# Side-chain swaps in a minibinder against a Mut7-C RNase domain protein

An arginine in a loop of the Mut7-C RNase domain-containing protein from Desulfacinum offered a conspicuous point of attachment, since its positively charged tip can pair with several acidic side chains. The surface around it was the target for a 70-residue minibinder of three helices.

Target sequence: MSTTGPPADRPRSFVVDSMLGKMAKWLRILGFDTVCQRLETLADLERHRAEGRLIVTRNTRWRNRPGVVFLTENELSSQLRRLIREAAIEPADVVLLARCIRCNSPLERVPKTRAVQRVPDYVFATADVFLQCPDCSRLYWRGSHTDRMLDQLQRMTGWVIETVTQRRT

Starting binder sequence: MKTKFEKFLEELDKKTDEFLEKHGNFDEKFYLSQFQIFMLDIPDEFMELEDEFEEFMKKKLKEFKEKLKQ

Predicted starting complex, target first:
Amino acid sequence: MSTTGPPADRPRSFVVDSMLGKMAKWLRILGFDTVCQRLETLADLERHRAEGRLIVTRNTRWRNRPGVVFLTENELSSQLRRLIREAAIEPADVVLLARCIRCNSPLERVPKTRAVQRVPDYVFATADVFLQCPDCSRLYWRGSHTDRMLDQLQRMTGWVIETVTQRRT
Amino acid sequence: MKTKFEKFLEELDKKTDEFLEKHGNFDEKFYLSQFQIFMLDIPDEFMELEDEFEEFMKKKLKEFKEKLKQ
């Protein structure tokens, strides 16, 4: 719907100014495709906008430009709440373990054998799902990783945990 | 002369040591959970040094595991 409420009017991908590295990591934790880089020229902004990315920055040069969420807050919690409001992100949109926090690459489910000698013994014994970044090989797992992410997310947002979706097999 | 990052690491080192002293029964699961929290909370000004920070945290985890064996 262009005039009747487009189903994709909520942005689902972002570019975050490299000054906001923690925000970029958290958007990836929420499951969103998030590029993190310096935003130095208007051409940079326009290219990302053309790709459908919502731009997030604290650089006053880009204040009041279309497609830009300008953050004045200093604390991550306040920044995240502002962005959630501006981008209309809802708890149901969250998909934990969808993307590598470091690389932004979609995570791939891997056999438990990939985790041998790469995770603590208690993790290997208790985790039921392992995922791996195809670019940096970093391992993630359901359980202690996602429990910590959810706990911190709830502290920052006030969301109710049972409405947040985890990546499924 | 110590850099801002080196001072940050020294303060973190003290906090982790204090934590260990307060926790009479340290275990690896507990430390891994703290490690994950610290990796998510690196100050933005040090984000380009994330690899160095991770190596520091891995070293701390190894040191704590060695102390548990004693």

All complexes were computed, and effects on binding were estimated from the modelled interfaces rather than measured.

In the starting model, that arginine, R102, formed salt bridges with E50, D51 and E54 on the binder's third helix. The second helix lay against target P120, Y122, H145 and R148, and the loop between these helices met target G21 and K22. Each variant was compared with its parent, the best design up to that point, and every swap was made in the binder.

## E28→Q, L32→I and I37→A

These second-helix swaps were predicted to weaken binding greatly. In the parent, E28 and L32 had rested on target P120, L32 also on Y122, and I37 on R148. The variant could not be placed reliably. Alanine removes nonpolar surface and isoleucine suits a helix less well than leucine, but neither effect was isolated.

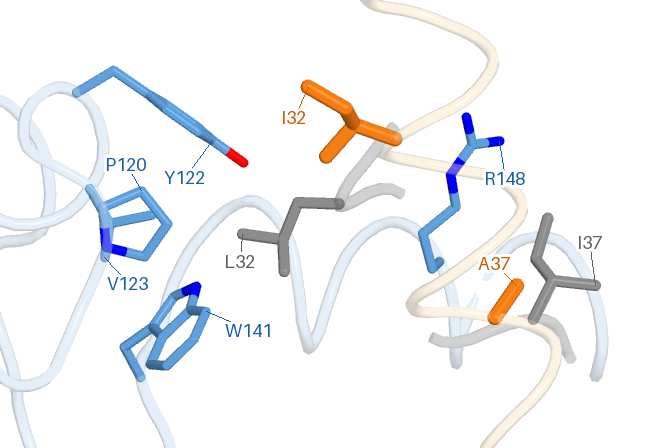
L32→I and I37→A, overlaid on the parent's pose near target P120, Y122 and R148, with old side chains gray, new ones orange and target residues blue. These views use one predicted model apiece and draw its polar contacts as dashes; the text counts only contacts that most of the models share.

## S33→A, D44→S and D51→S

Much weaker binding was also predicted here, and the starting design remained the parent. Binder S33 had hydrogen-bonded to target R148, D44 in the loop to the backbone of G21 and K22, and D51 had paired with R102. No dependable complex emerged, perhaps because the swaps stripped negative charge and hydrogen-bonding groups from opposite a basic surface.

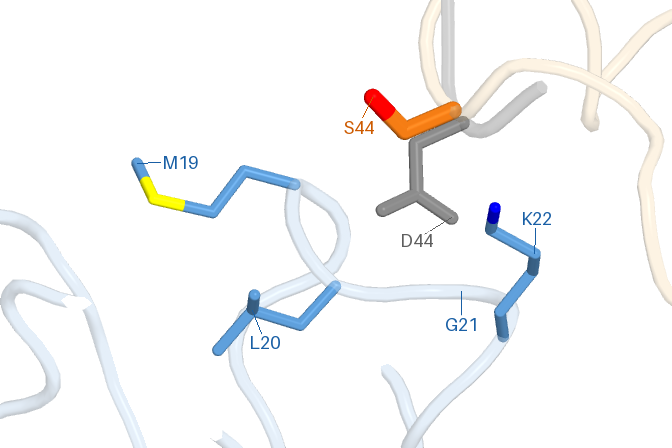
D44→S, overlaid on the parent's pose beside target L20, G21 and K22.

## M39→Y

This second-helix swap was predicted to strengthen binding and was carried forward. Neither methionine nor tyrosine contacted the target consistently, but the binder shifted. Its H23 came to rest on target Y122 and its F26 on V119 and P120, while its E28 and L32 left P120 and its K29 left Y122. The benefit was presumably indirect, as the contacts did not show how tyrosine caused the shift.

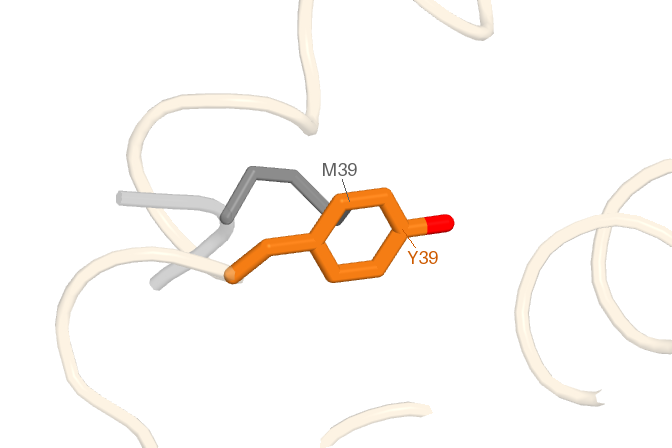
M39→Y, with no target residue near enough to be drawn.

## I37→Y, I42→Q and D44→E

Together, these swaps were predicted to strengthen binding greatly, and the variant became the parent. On the second helix, I37 had touched target R148 and M149, whereas tyrosine lay against I101, H145 and M149, neighbours suited to a broad aromatic ring. Loop position 42 kept its hydrogen bond to target K22, made through the binder's backbone.

D44 had reached only target K22 in the shifted parent. Glutamate, one carbon longer, contacted L20 and K22 and hydrogen-bonded to the backbone of G21 and K22. Elsewhere, binder S33 gained contact with target R138, Q34 with H145, and L40 with K22. No single swap could be credited.

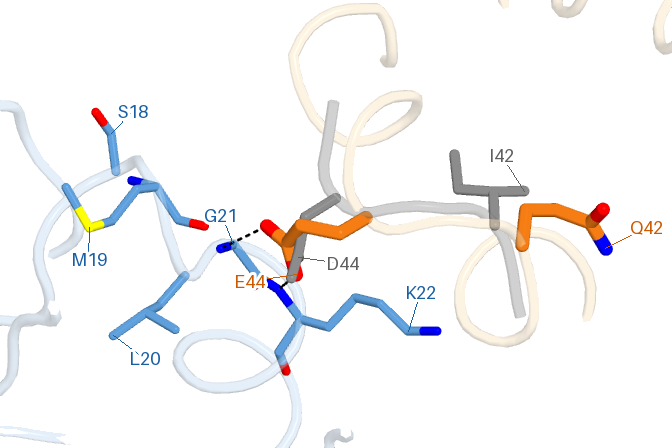
D44→E and I42→Q beside target L20, G21 and K22.

## Q36→F, E50→Y and D51→Y

Introducing these aromatic residues was predicted to weaken binding severely. Binder Q36 had lain against target I101 and hydrogen-bonded to Y140, a bond phenylalanine cannot make. E50 had formed salt bridges with target K25 and R102, and D51 with R102. Lost charge, added bulk or both may explain why no reliable pose was found.

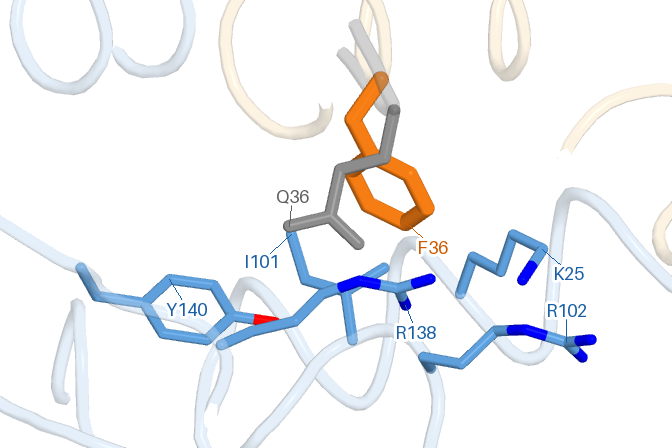
Q36→F, overlaid on the parent's pose near target I101, R138 and Y140.

## D41→E, Q42→M and E44→M

This variant was predicted to bind far more weakly, and its placement was uncertain. At the end of the second helix, D41 had hydrogen-bonded to target Q152. Methionine could in principle preserve the backbone bond from Q42 to target K22, but could not replace the E44 carboxylate against the target's backbone. Position 44 was therefore a plausible, though unproven, cause.

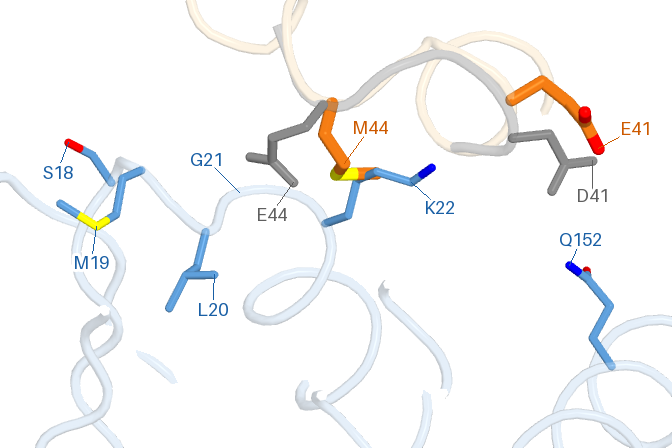
E44→M and D41→E, overlaid on the parent's pose near target G21, K22 and Q152.

## D27→E, Q34→L and L40→A

Predicted binding weakened sharply with these swaps. In the first loop, D27 had held target R118 by a salt bridge and a hydrogen bond between backbones. Q34 had hydrogen-bonded to target H145, and L40 had nestled against K22, K25 and W26. The variant gave no trustworthy contacts, but leucine lacks glutamine's amide, and alanine would probably leave the tryptophan less covered.

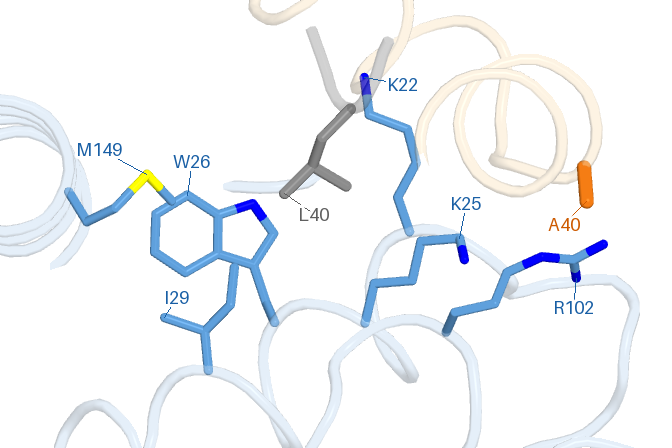
L40→A, overlaid on the parent's pose near target K22, K25 and W26.

## F19→M

A single swap in the first helix was predicted to weaken binding greatly. F19 had only grazed target Y122, and methionine made no lasting contact. Further away, binder S33 lost its packing against target R138, and L40 against K22. These small changes hardly explained so large an effect, although the ring may have supported the binder's own fold.

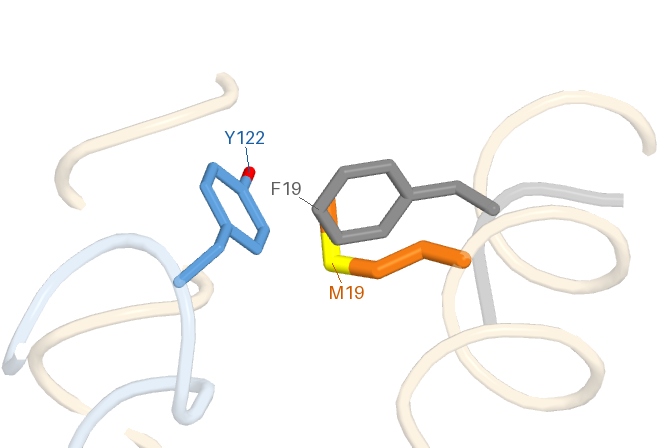
F19→M near target Y122.

## S33→D

Aspartate at this second-helix position was predicted to weaken binding severely, leaving no credible pose. Serine had fitted against target R138 and hydrogen-bonded to the backbone of L139. Despite the nearby arginine, a larger, charged group was probably hard to accommodate so close to the target's strand.

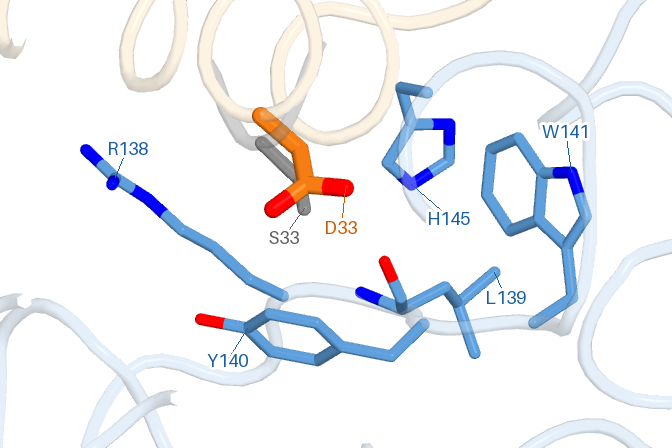
S33→D beside target R138, L139 and Y140.

## E50→A

Trimming this third-helix glutamate gave far weaker predicted binding. E50 had bridged target K25 and R102, and without it the binder could not be docked with confidence. The result suggested that negative charge between these basic residues helped to hold the parent in place.

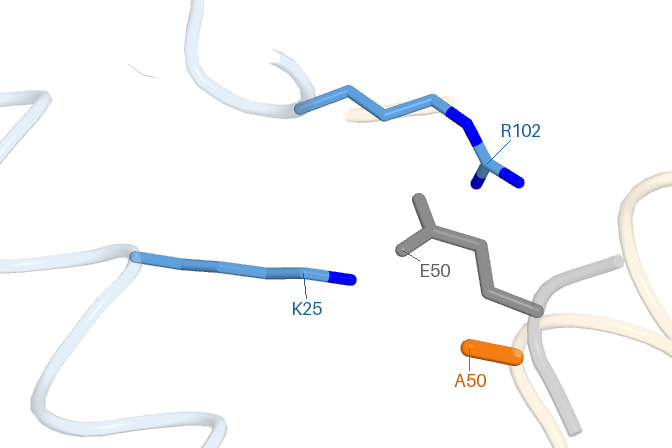
E50→A near target K25 and R102.

## K29→P, F30→Y and E50→A

This combination was predicted to weaken binding, though less than E50→A alone, and the parent was kept. Early in the second helix, proline lost the hydrogen bond from K29 to the backbone of target C136 but touched S137 and R138. Tyrosine retained the contacts of F30 with target V119, P120, V123 and W141, while A50 had no stable partner.

Binder Q34 also gained contact with target W141, and Q36 a hydrogen bond to R138. One or both added swaps apparently offset part of the loss, so E50 was not indispensable for a defined pose.

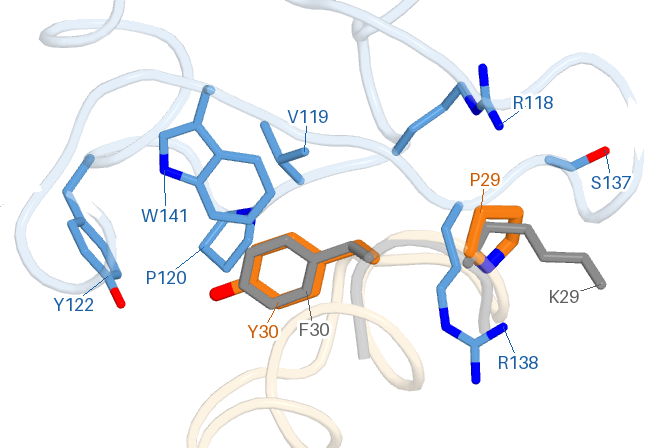
F30→Y and K29→P near target V119, P120, S137, R138 and W141.

## N25→Q, E44→D and D51→L

Binding was predicted to weaken greatly, with no settled arrangement of the complex. Binder N25 had only brushed the target, whereas E44 had engaged the backbone of target G21 and K22, and D51 had paired with R102. Aspartate at position 44 had supported a pose in earlier parents, so that shortening alone might not account for the result.

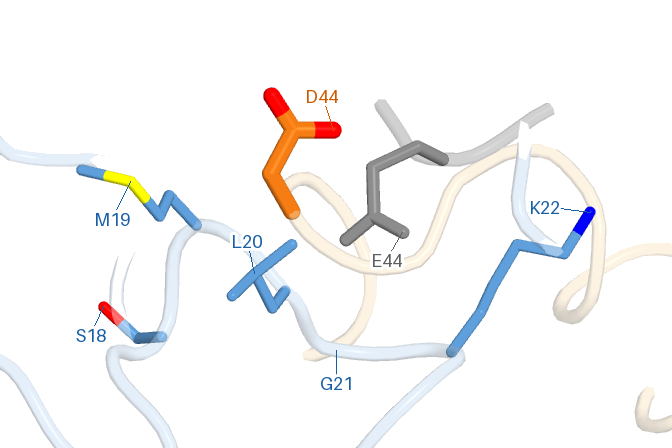
E44→D, overlaid on the parent's pose beside target L20, G21 and K22.

## D27→F, Q36→V and D41→N

These swaps led to much weaker predicted binding. Phenylalanine could not reproduce the salt bridge from D27 to target R118, nor valine the hydrogen bond from Q36 to Y140. Asparagine might still have bonded to target Q152, but the model was too uncertain to tell.

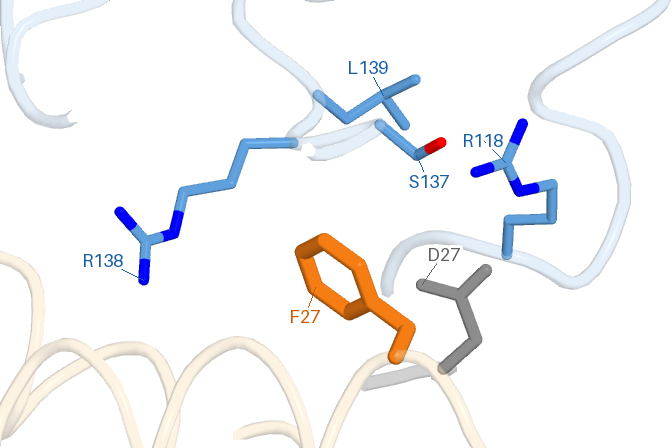
D27→F, overlaid on the parent's pose near target R118 and S137.

## F26→L, E44→T and E50→A

A large weakening of binding was predicted for this variant, which had no reliable pose. F26 in the first loop had covered target V119 and P120, and threonine was probably too short to reach G21 and K22 as E44 had. Because E50→A had been so costly alone, the other swaps could not be judged separately.

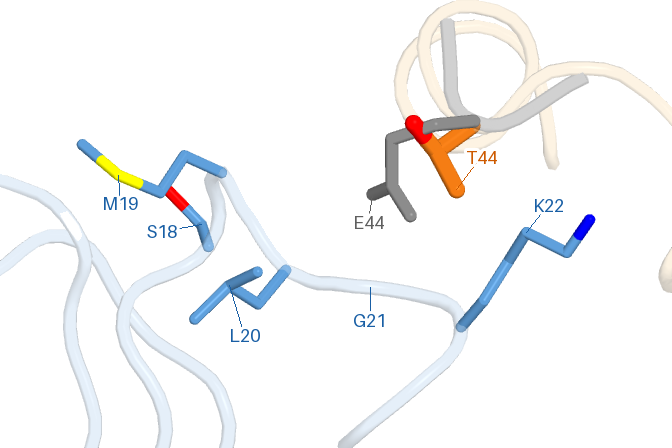
E44→T, overlaid on the parent's pose beside target L20, G21 and K22.

## F26→D, D27→W and K29→E

Changing the first loop and the adjoining helix was predicted to weaken binding severely. The swaps put a charge where F26 had met nonpolar target V119 and P120, removed the acid facing R118, and replaced the lysine that had bonded to the backbone of C136. Any of these could have contributed to the loss of a defined pose.

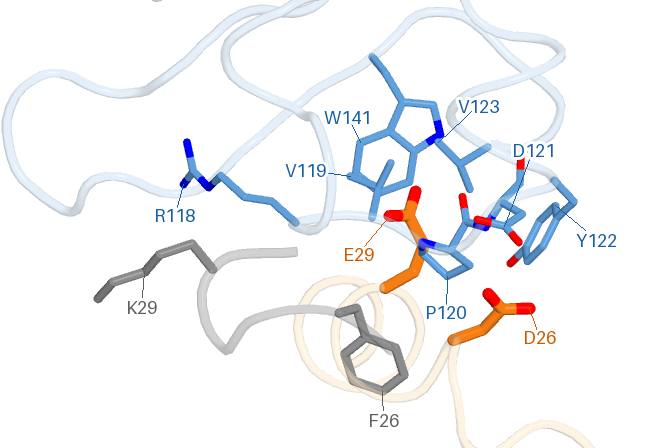
K29→E and F26→D, overlaid on the parent's pose near target R118, V119 and P120.

## N25→F

This first-loop swap was predicted to weaken binding greatly. N25 had made only glancing contact with target Q117, V119 and P120, which did not explain why the variant could not be placed. Asparagine adopts backbone angles unfavorable to most residues, so it may have shaped the loop carrying F26 and D27.

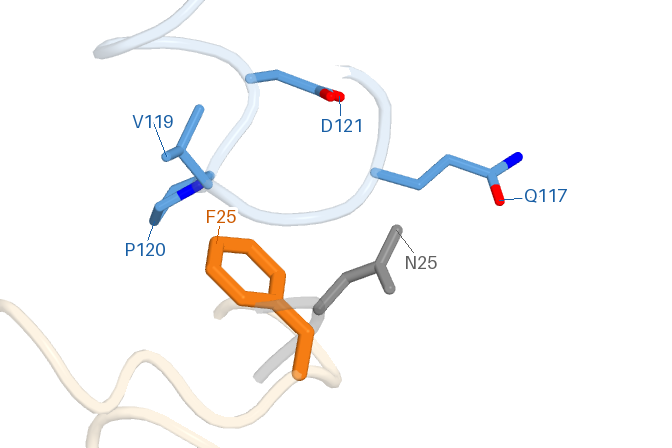
N25→F, overlaid on the parent's pose near target Q117, V119 and P120.

## The design carrying I37→Y, M39→Y, I42→Q and D44→E

The best design overall combined these four swaps and was predicted to bind far more strongly than the starting design, through a confidently modelled interface.

Final binder sequence: MKTKFEKFLEELDKKTDEFLEKHGNFDEKFYLSQFQYFYLDQPEEFMELEDEFEEFMKKKLKEFKEKLKQ

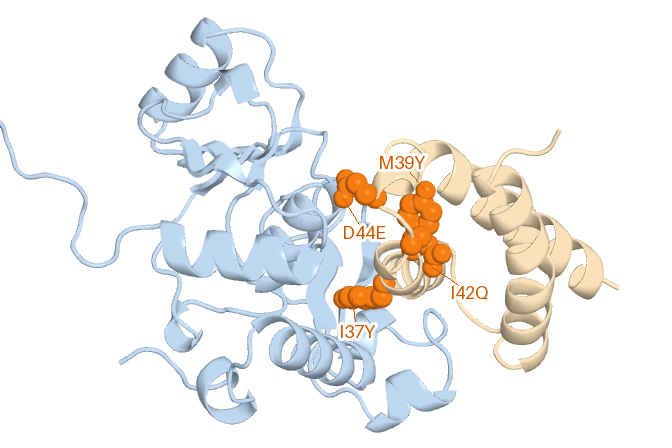
The whole final complex, with the target pale blue, the binder pale orange and side chains that differ from the start as orange spheres.

The predictions favored acidic side chains opposite the target's basic residues: binder D27 at R118, and E50, D51 and E54 around R102. They also favored nonpolar packing, with binder F26 and F30 over target V119 and P120, Y37 against I101, H145 and M149, and L40 against W26. Hydrogen bonds came from a small serine at binder position 33, glutamines at 34 and 36, and a glutamate at 44 that reached the backbone of target G21 and K22. Most of these preferences rested on modelled contacts and combined swaps.

Single swaps gave firmer guidance. The predictions favored tyrosine over methionine at position 39, and argued against aspartate at 33 or alanine at 50. They also favored keeping F19 and N25, whose tested replacements were costly even though both residues lay at the very edge of the interface.